Designing a nanobody against an Asgard winged helix-turn-helix transcriptional regulator

The target, a winged helix-turn-helix transcriptional regulator from the Asgard group: MESNEKSVVKDKQIENEMLITDPSTVPVLFHEKKQMILKLLIDKEMTIIDLKNETKMNPGTIKRHLENLIEKNLVIQSRTAKSEHGITMKYYRATANQFNVKLLWPIKEKS

The starting nanobody (VHH), numbered sequentially along the chain: DVQLVESGGGLVQPGGSLRLSCAASESISGINIIAWYRQGPGEQRELVAVIFGGGNTNYADSVKGRFTISRDNAKNMVYLLMSNLRPEDTAVYYCNRNNQDPWGQGTQVTVSS

Structure prediction before any mutation:
């Protein structure tokens, strides 16, 4: 009985594709620093410290970018964990592998 | 703006079960993310479970295998079925669209022997 595979962890945690209809999300998707963060979070969940190590941004800047990405539903706080010293670590992940942007103009169906 | 109202909390013994409900003020069929959070005494609010518009789900490690999030778009409801409850699950539970203001009043879950 060796079917304790961990293959399920990756495939069902986020969407394959998420439809974006909010036009205010577009500038966020094209923001250079936010793209760097989002691309990393598509690959795997990461903490702010992980993101600092990969992007060389200071943690306060990363936190502010994450808040904006969360506001636009591009990122979730995916889980928490305790470090060996009892500190709560927050992990973040992209909400989808791909984002399909569809806009209608004029924007009267936004209600 | 969608308003989300939590209900279904209560007092339950360890090992017990409880189903929380999240009622939306309007259609949720177009909403990509709805999640349950909880806040214990003196703790920060933490994510418990997420359900996406496509039906995929994500759970905090502490509740995996015990909690199930689901949505009923026809009723504009999201549910959190909590099984095998433990004292550490004691918290106010909140339903939200992805950690965004405003938050509801929440529903208290107390697990005590």

All structures and binding effects described here are computed estimates that only experiments could confirm.

Mutant 1. V50L, in CDR2, ranked far higher than the starting sequence. The valine had only grazed I76, a strand residue of the target, whereas the longer leucine rested against it. Binder F52 also reached I76, binder L47 met target Q77, and binder D61 formed a backbone-to-backbone hydrogen bond with target T80, although binder N32 lost its bond to the backbone of target L19. The extra carbon probably filled a hydrophobic gap and helped its neighbours settle. This mutant became the parent sequence.

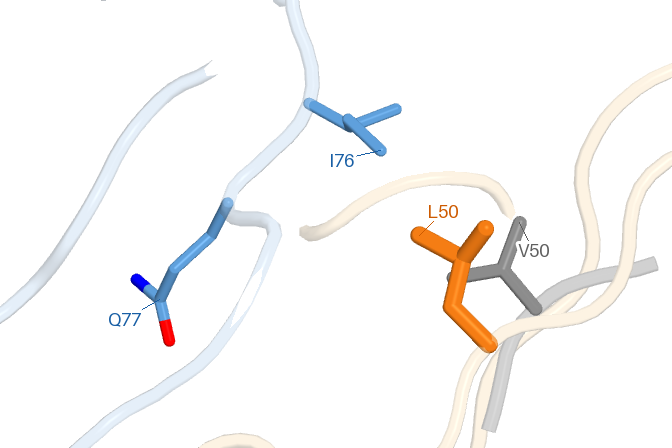
V50L beside target I76 and Q77, with the old side chain in gray, the new one in orange and target residues in blue, as in all the close-ups. Only one of the repeated predictions is pictured each time, with dashes for its possible hydrogen bonds; the text counts only contacts that most of the models share.

Mutant 2. I33V/Y59V was predicted to be strongly deleterious. In CDR1, I33 had lain against target N73, I76 and T95, and the shorter valine kept only I76. In CDR2, Y59 had brushed target S78 and R79, while V59 made no lasting contact. Binder L47 lost target Q77, and binder D61 lost both its salt bridge to target R79 and its backbone bond to T80. Either substitution could have loosened the fit, and neither was kept.

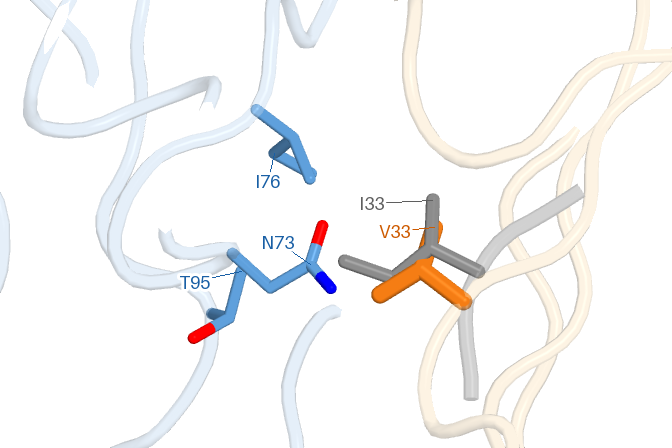
I33V with target N73, I76 and T95.

Mutant 3. L50W ranked lower than the parent sequence. The tryptophan still touched target I76 and extended to K12, and several contacts appeared nearby, including binder L47 with I76. However, binder I33 and F52 both came away from I76, and L47 left target Q77. The large ring seems to have crowded out its neighbours. Leucine, apparently a better size for this space than either valine or tryptophan, stayed.

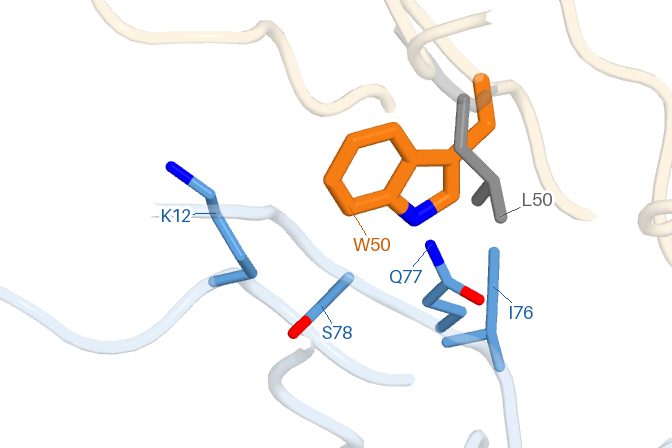
L50W among target K12, I76, Q77 and S78.

Mutant 4. I33T/F52W was expected to be a much weaker binder. The complex could not be modelled reliably, so the new contacts were unknown. In the parent sequence, F52 had spread across target I14, E15, M18, I76 and T95, sharing the last two with binder I33. A small polar threonine and a bulkier ring may each have disturbed this largely hydrophobic cluster, but their effects could not be separated.

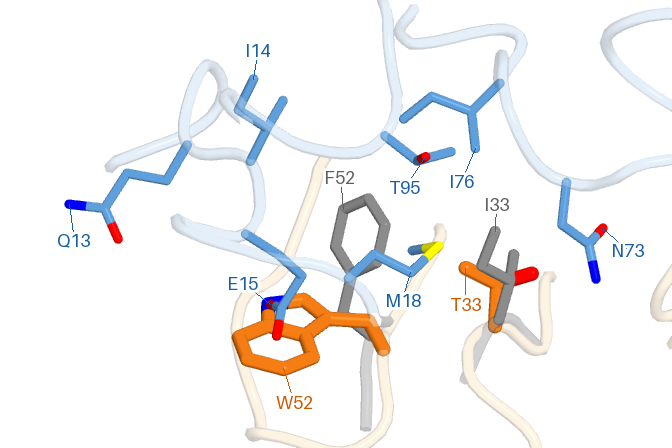
F52W and I33T overlaid on the parent's pose, with target residues including I14, E15, M18, I76 and T95.

Mutant 5. By the score, I33Q/Y59F was far inferior to the parent sequence, and it yielded no trustworthy binding geometry. Glutamine put a flexible, polar amide where isoleucine had met target N73, I76 and T95. Phenylalanine merely removed the hydroxyl from a binder residue at the edge of the interface. That made I33Q the more natural suspect on chemical grounds, though it was not tested alone.

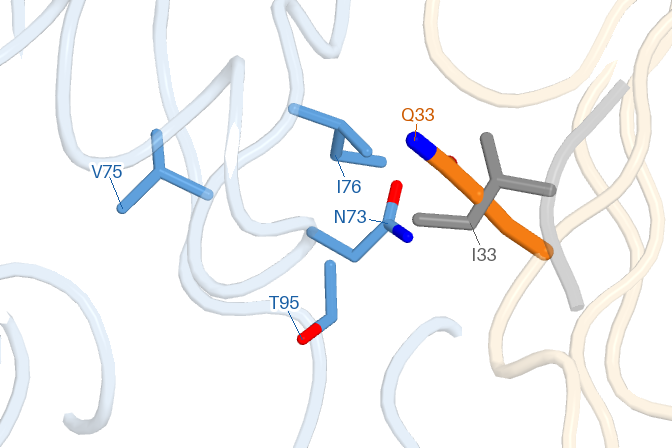
I33Q near target N73, V75, I76 and T95.

Mutant 6. N32K/N98Y ranked far lower, and its placement on the target was uncertain. In CDR3, N98 had hydrogen-bonded to target N73 and to the backbone of I70 and V75. A compact amide can both donate and accept such bonds, and a tyrosine would struggle to reproduce that geometry. N32K also placed a charge where the binder had touched hydrophobic target M18, so both substitutions were plausible causes.

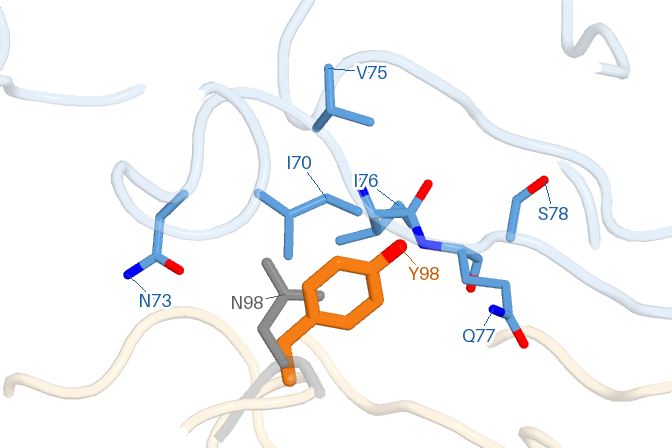
N98Y overlaid on the parent's pose, with target residues including I70, N73, V75 and I76.

Mutant 7. G54S/Q100K was predicted to be beneficial. In CDR2, G54 had made only glancing contact with target E15, and serine supplied a hydroxyl that could hydrogen-bond to it. In CDR3, K100 preserved the glutamine's contact with target E71 and its bonds to N73 and the E71 backbone, but gave up the bond to the I70 backbone. Lysine may also have suited the negative charge of E71, although no salt bridge was seen. The share due to each substitution was unknown, and both entered the parent sequence.

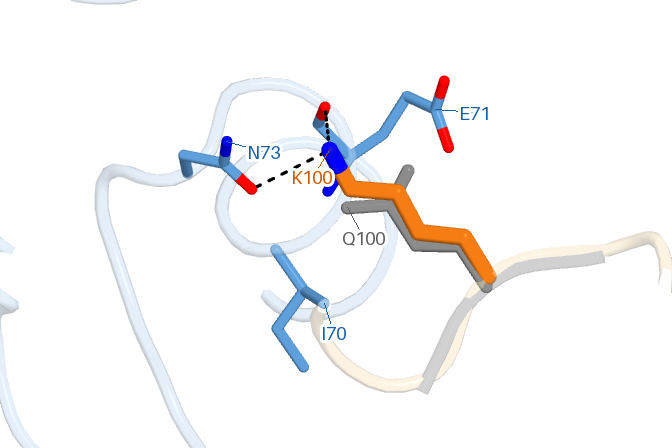
Q100K beside target I70, E71 and N73.

Mutant 8. The combination F52V/R97N was far inferior by the score and gave no dependable model of the complex. Valine was probably too short to span target I14, E15, M18, I76 and T95 as the phenylalanine ring had. Binder R97 had made only marginal contact with target N73, but replacing it removed a charge and might have altered the shape of CDR3. The parent sequence was retained.

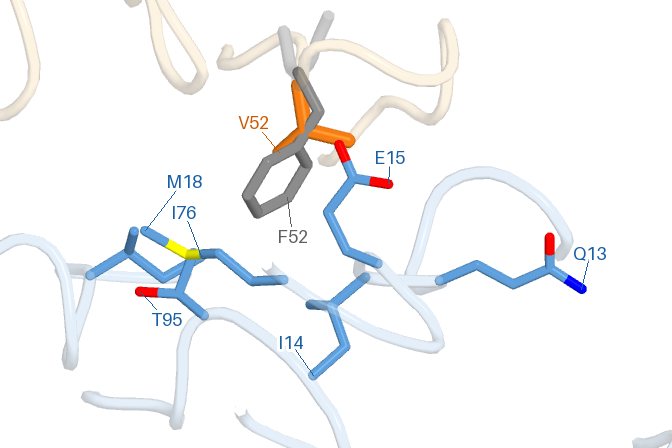
F52V facing target Q13, I14, E15, M18, I76 and T95.

Mutant 9. A much weaker binder was expected from I33F/N58S, for which no convincing docked arrangement emerged. Phenylalanine kept position 33 hydrophobic, but its rigid ring may not have fitted where isoleucine met target N73 and I76. In CDR2, N58 had hydrogen-bonded to the backbone of target Q13 while touching Q13 and S78, and serine may have been too short to do the same.

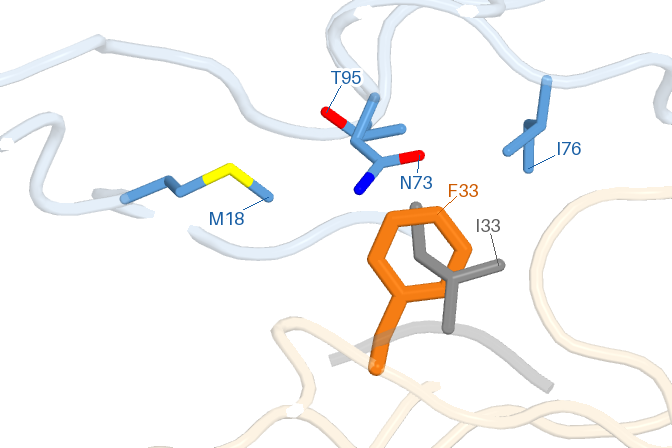
I33F with target M18, N73, I76 and T95.

Mutant 10. G53S was predicted to be neutral. Neither glycine nor serine engaged the target consistently at this CDR2 position. The same substitution next door, at binder position 54, had found a partner in target E15, but here the hydroxyl had none. The parent sequence kept its glycine.

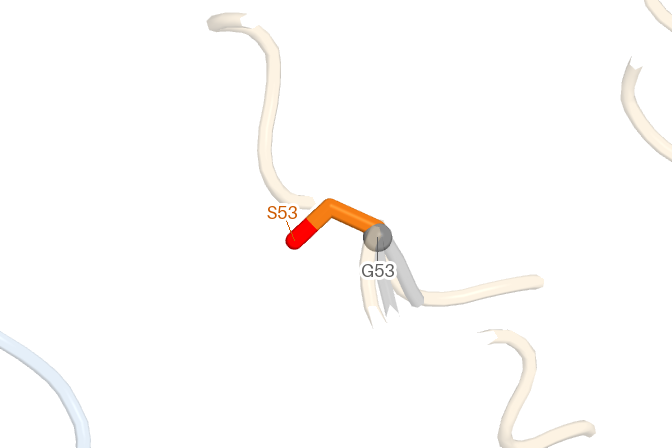
G53S, with no target residue close enough to be drawn.

Mutant 11. N56A/K100R ranked below the parent sequence. Alanine remained against target K12 but lost the hydrogen bonds that N56 had made to E15 and the I14 backbone. Arginine retained the lysine's contacts and added a bond to the backbone of target I70, while binder S54 gained a backbone bond to target E15. Since position 100 lost nothing visible, the missing CDR2 amide was the likelier explanation, and the pair was discarded.

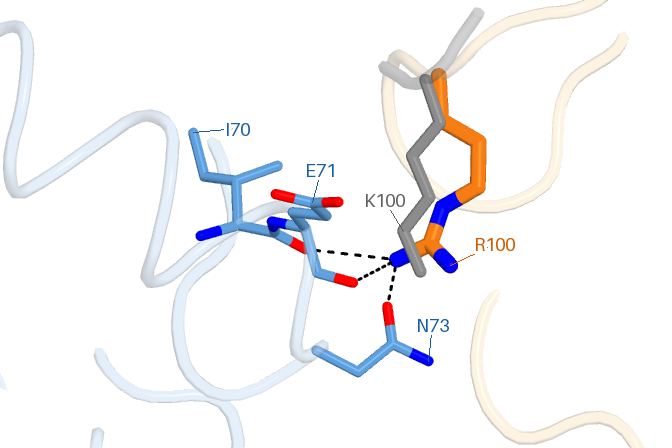
K100R next to target I70, E71 and N73.

Mutant 12. I33A/S54G was predicted to be highly deleterious, and the binder could not be placed with any certainty. Alanine removed most of the side chain that had reached target N73 and I76, while glycine removed the hydroxyl that had bonded to target E15. Earlier parent sequences had formed well-defined complexes with G54, which suggested that the truncation at position 33 mattered more.

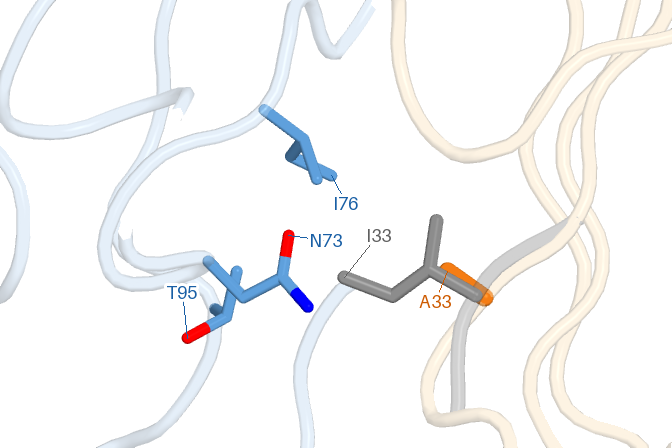
I33A overlaid on the parent's pose, with target N73, I76 and T95.

Mutant 13. N99E/D101S, in CDR3, was superior by the score. N99 had only skimmed target I70 and Q77, whereas the longer glutamate lay against I70 and hydrogen-bonded to Q77. Binder N98 gained contact with target I76, the backbone of binder R45 bonded to target K90, and binder K100 moved its backbone-directed bond from target E71 to I70. Position 101 had no persistent contact before or after, but removing its charge could have helped indirectly, so E99 could not take sole credit. Both substitutions were carried into the parent sequence.

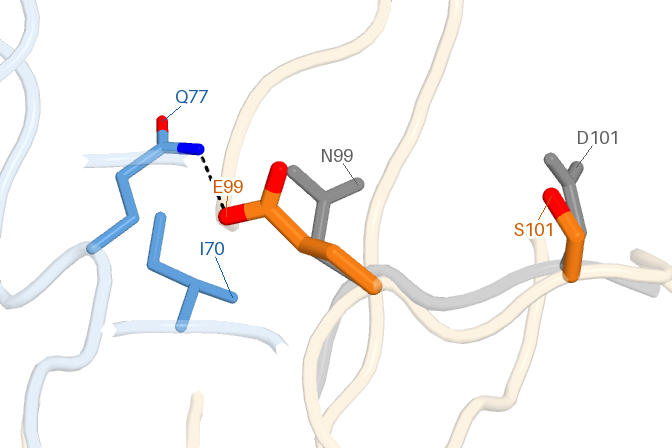
N99E and D101S, with target I70 and Q77.

Mutant 14. I34L ranked about level with the parent sequence. This CDR1 residue, unlike its neighbour I33, had no regular contact with the target, and leucine made none either. Exchanging one hydrophobic isomer for another was evidently tolerated, and I34 was left in place.

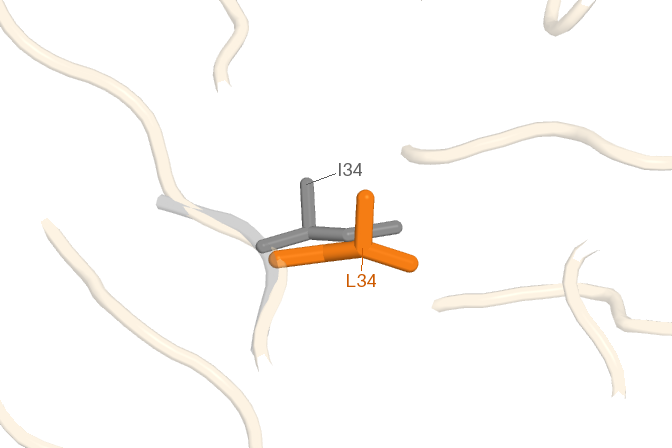
I34L, shown without target residues because none lay near enough.

Mutant 15. With N58F, the binder was expected to be much weaker. The phenylalanine still touched target S78 but lost both the contact with Q13 and the hydrogen bond to its backbone, and the nanobody shifted on the target. Some new contacts formed, including binder I33 with target M18. However, I33 left target I76, and binder R45 and L47 lost their backbone bonds to target K90 and Q77, respectively. This single substitution suggested that the small amide of N58 helped fix the orientation of the whole binder, so it was retained.

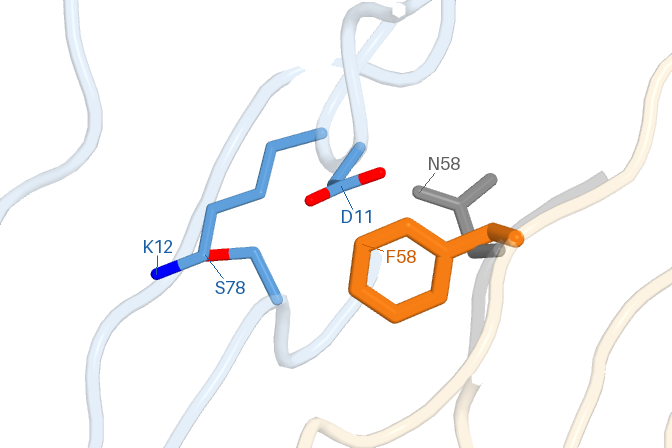
N58F near target D11, K12 and S78, with the old binder superimposed on the new pose.

Mutant 16. S54E/Y59V ranked far below the parent sequence and produced no credible model of binding. Serine had hydrogen-bonded to target E15, and a glutamate there would probably have been repelled by the like charge. Y59V, also present in mutant 2, removed an aromatic ring that had only lightly touched target S78 and R79 but may have supported the binder's own structure. Either could have been responsible.

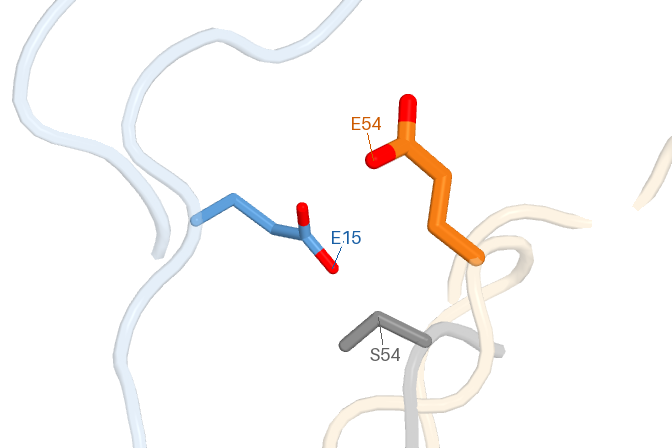
S54E beside target E15.

Mutant 17. N56P/N98A was predicted to be severely deleterious, and the position of the binder was left unresolved. N56 had bonded to target E15 and the backbone of K12 and I14, while N98 had bonded to target N73 and the backbone of I70 and V75. Neither new side chain could form hydrogen bonds, and proline also constrained the CDR2 backbone. The likely result was the loss of polar anchors in both CDR2 and CDR3.

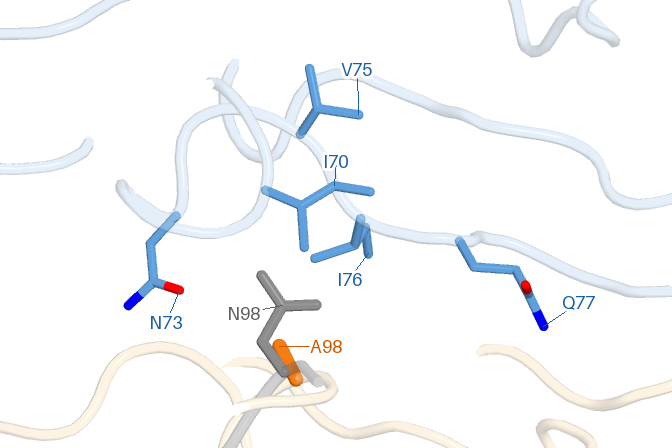
N98A with target I70, N73, V75, I76 and Q77.

Mutant 18. L50K/F52L proved far inferior by the score, with no reliable structure from which to read contacts. Lysine brought a charge to the place where leucine had covered target I76. At position 52, leucine offered less surface than the ring that had met target I14, E15, I76 and T95. Both plausibly eroded the same hydrophobic patch, and the parent sequence stood.

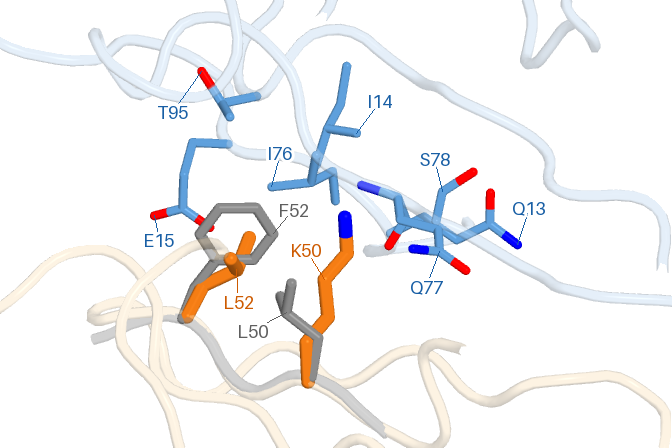
F52L and L50K overlaid on the parent's pose, with target residues including I14, E15, I76 and T95.

The best design overall was mutant 13, which carried V50L/G54S/N99E/Q100K/D101S, ranked far higher than the starting nanobody and had a confidently predicted interface. Its sequence was: DVQLVESGGGLVQPGGSLRLSCAASESISGINIIAWYRQGPGEQRELVALIFGSGNTNYADSVKGRFTISRDNAKNMVYLLMSNLRPEDTAVYYCNRNEKSPWGQGTQVTVSS

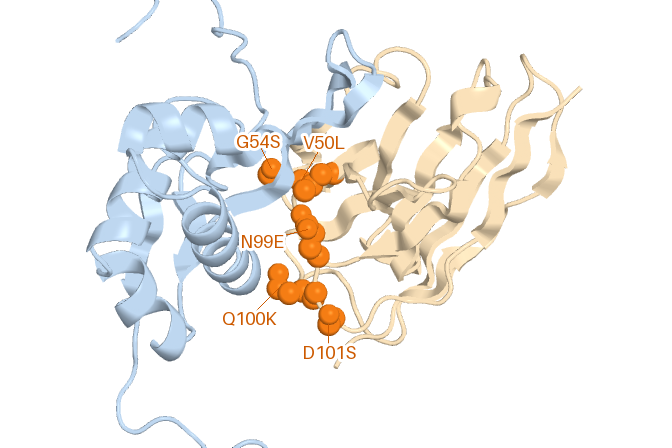
The whole final complex, with the target in pale blue, the binder in pale orange and the side chains that differ from the start as orange spheres.

For this target, the predictions favored a closely fitted hydrophobic cluster around its I76, supplied by binder I33, L50 and F52. The evidence was clearest at position 50, where leucine outranked both a smaller and a larger side chain. Every mutant that altered I33 or F52 ranked far lower, though each carried a second substitution.

Around that cluster, the predictions favored precisely placed hydrogen-bonding groups. In CDR2, S54 and N56 engaged target E15, and the amides of N56 and N58 held the backbone of the target's K12 to I14 loop. In CDR3, N98 bonded to target I70, N73 and V75, with E99 reaching target Q77 and K100 lying against target E71. The benefits of S54, E99, K100 and S101 were seen only in pairs. Framework residues completed the modelled interface: Q44 to L47 met target Q77, S78, T80, T88 and K90, and D61 formed a salt bridge with target R79.

The predictions argued against a bulky ring at binder position 50 or 58. Less directly, they disfavored resizing I33 or F52, putting polar or charged groups into the hydrophobic cluster, removing the amides at 56 and 98, replacing Y59 and placing an acid beside target E15. Conservative substitutions at binder positions 34 and 53, away from the target, made no appreciable difference.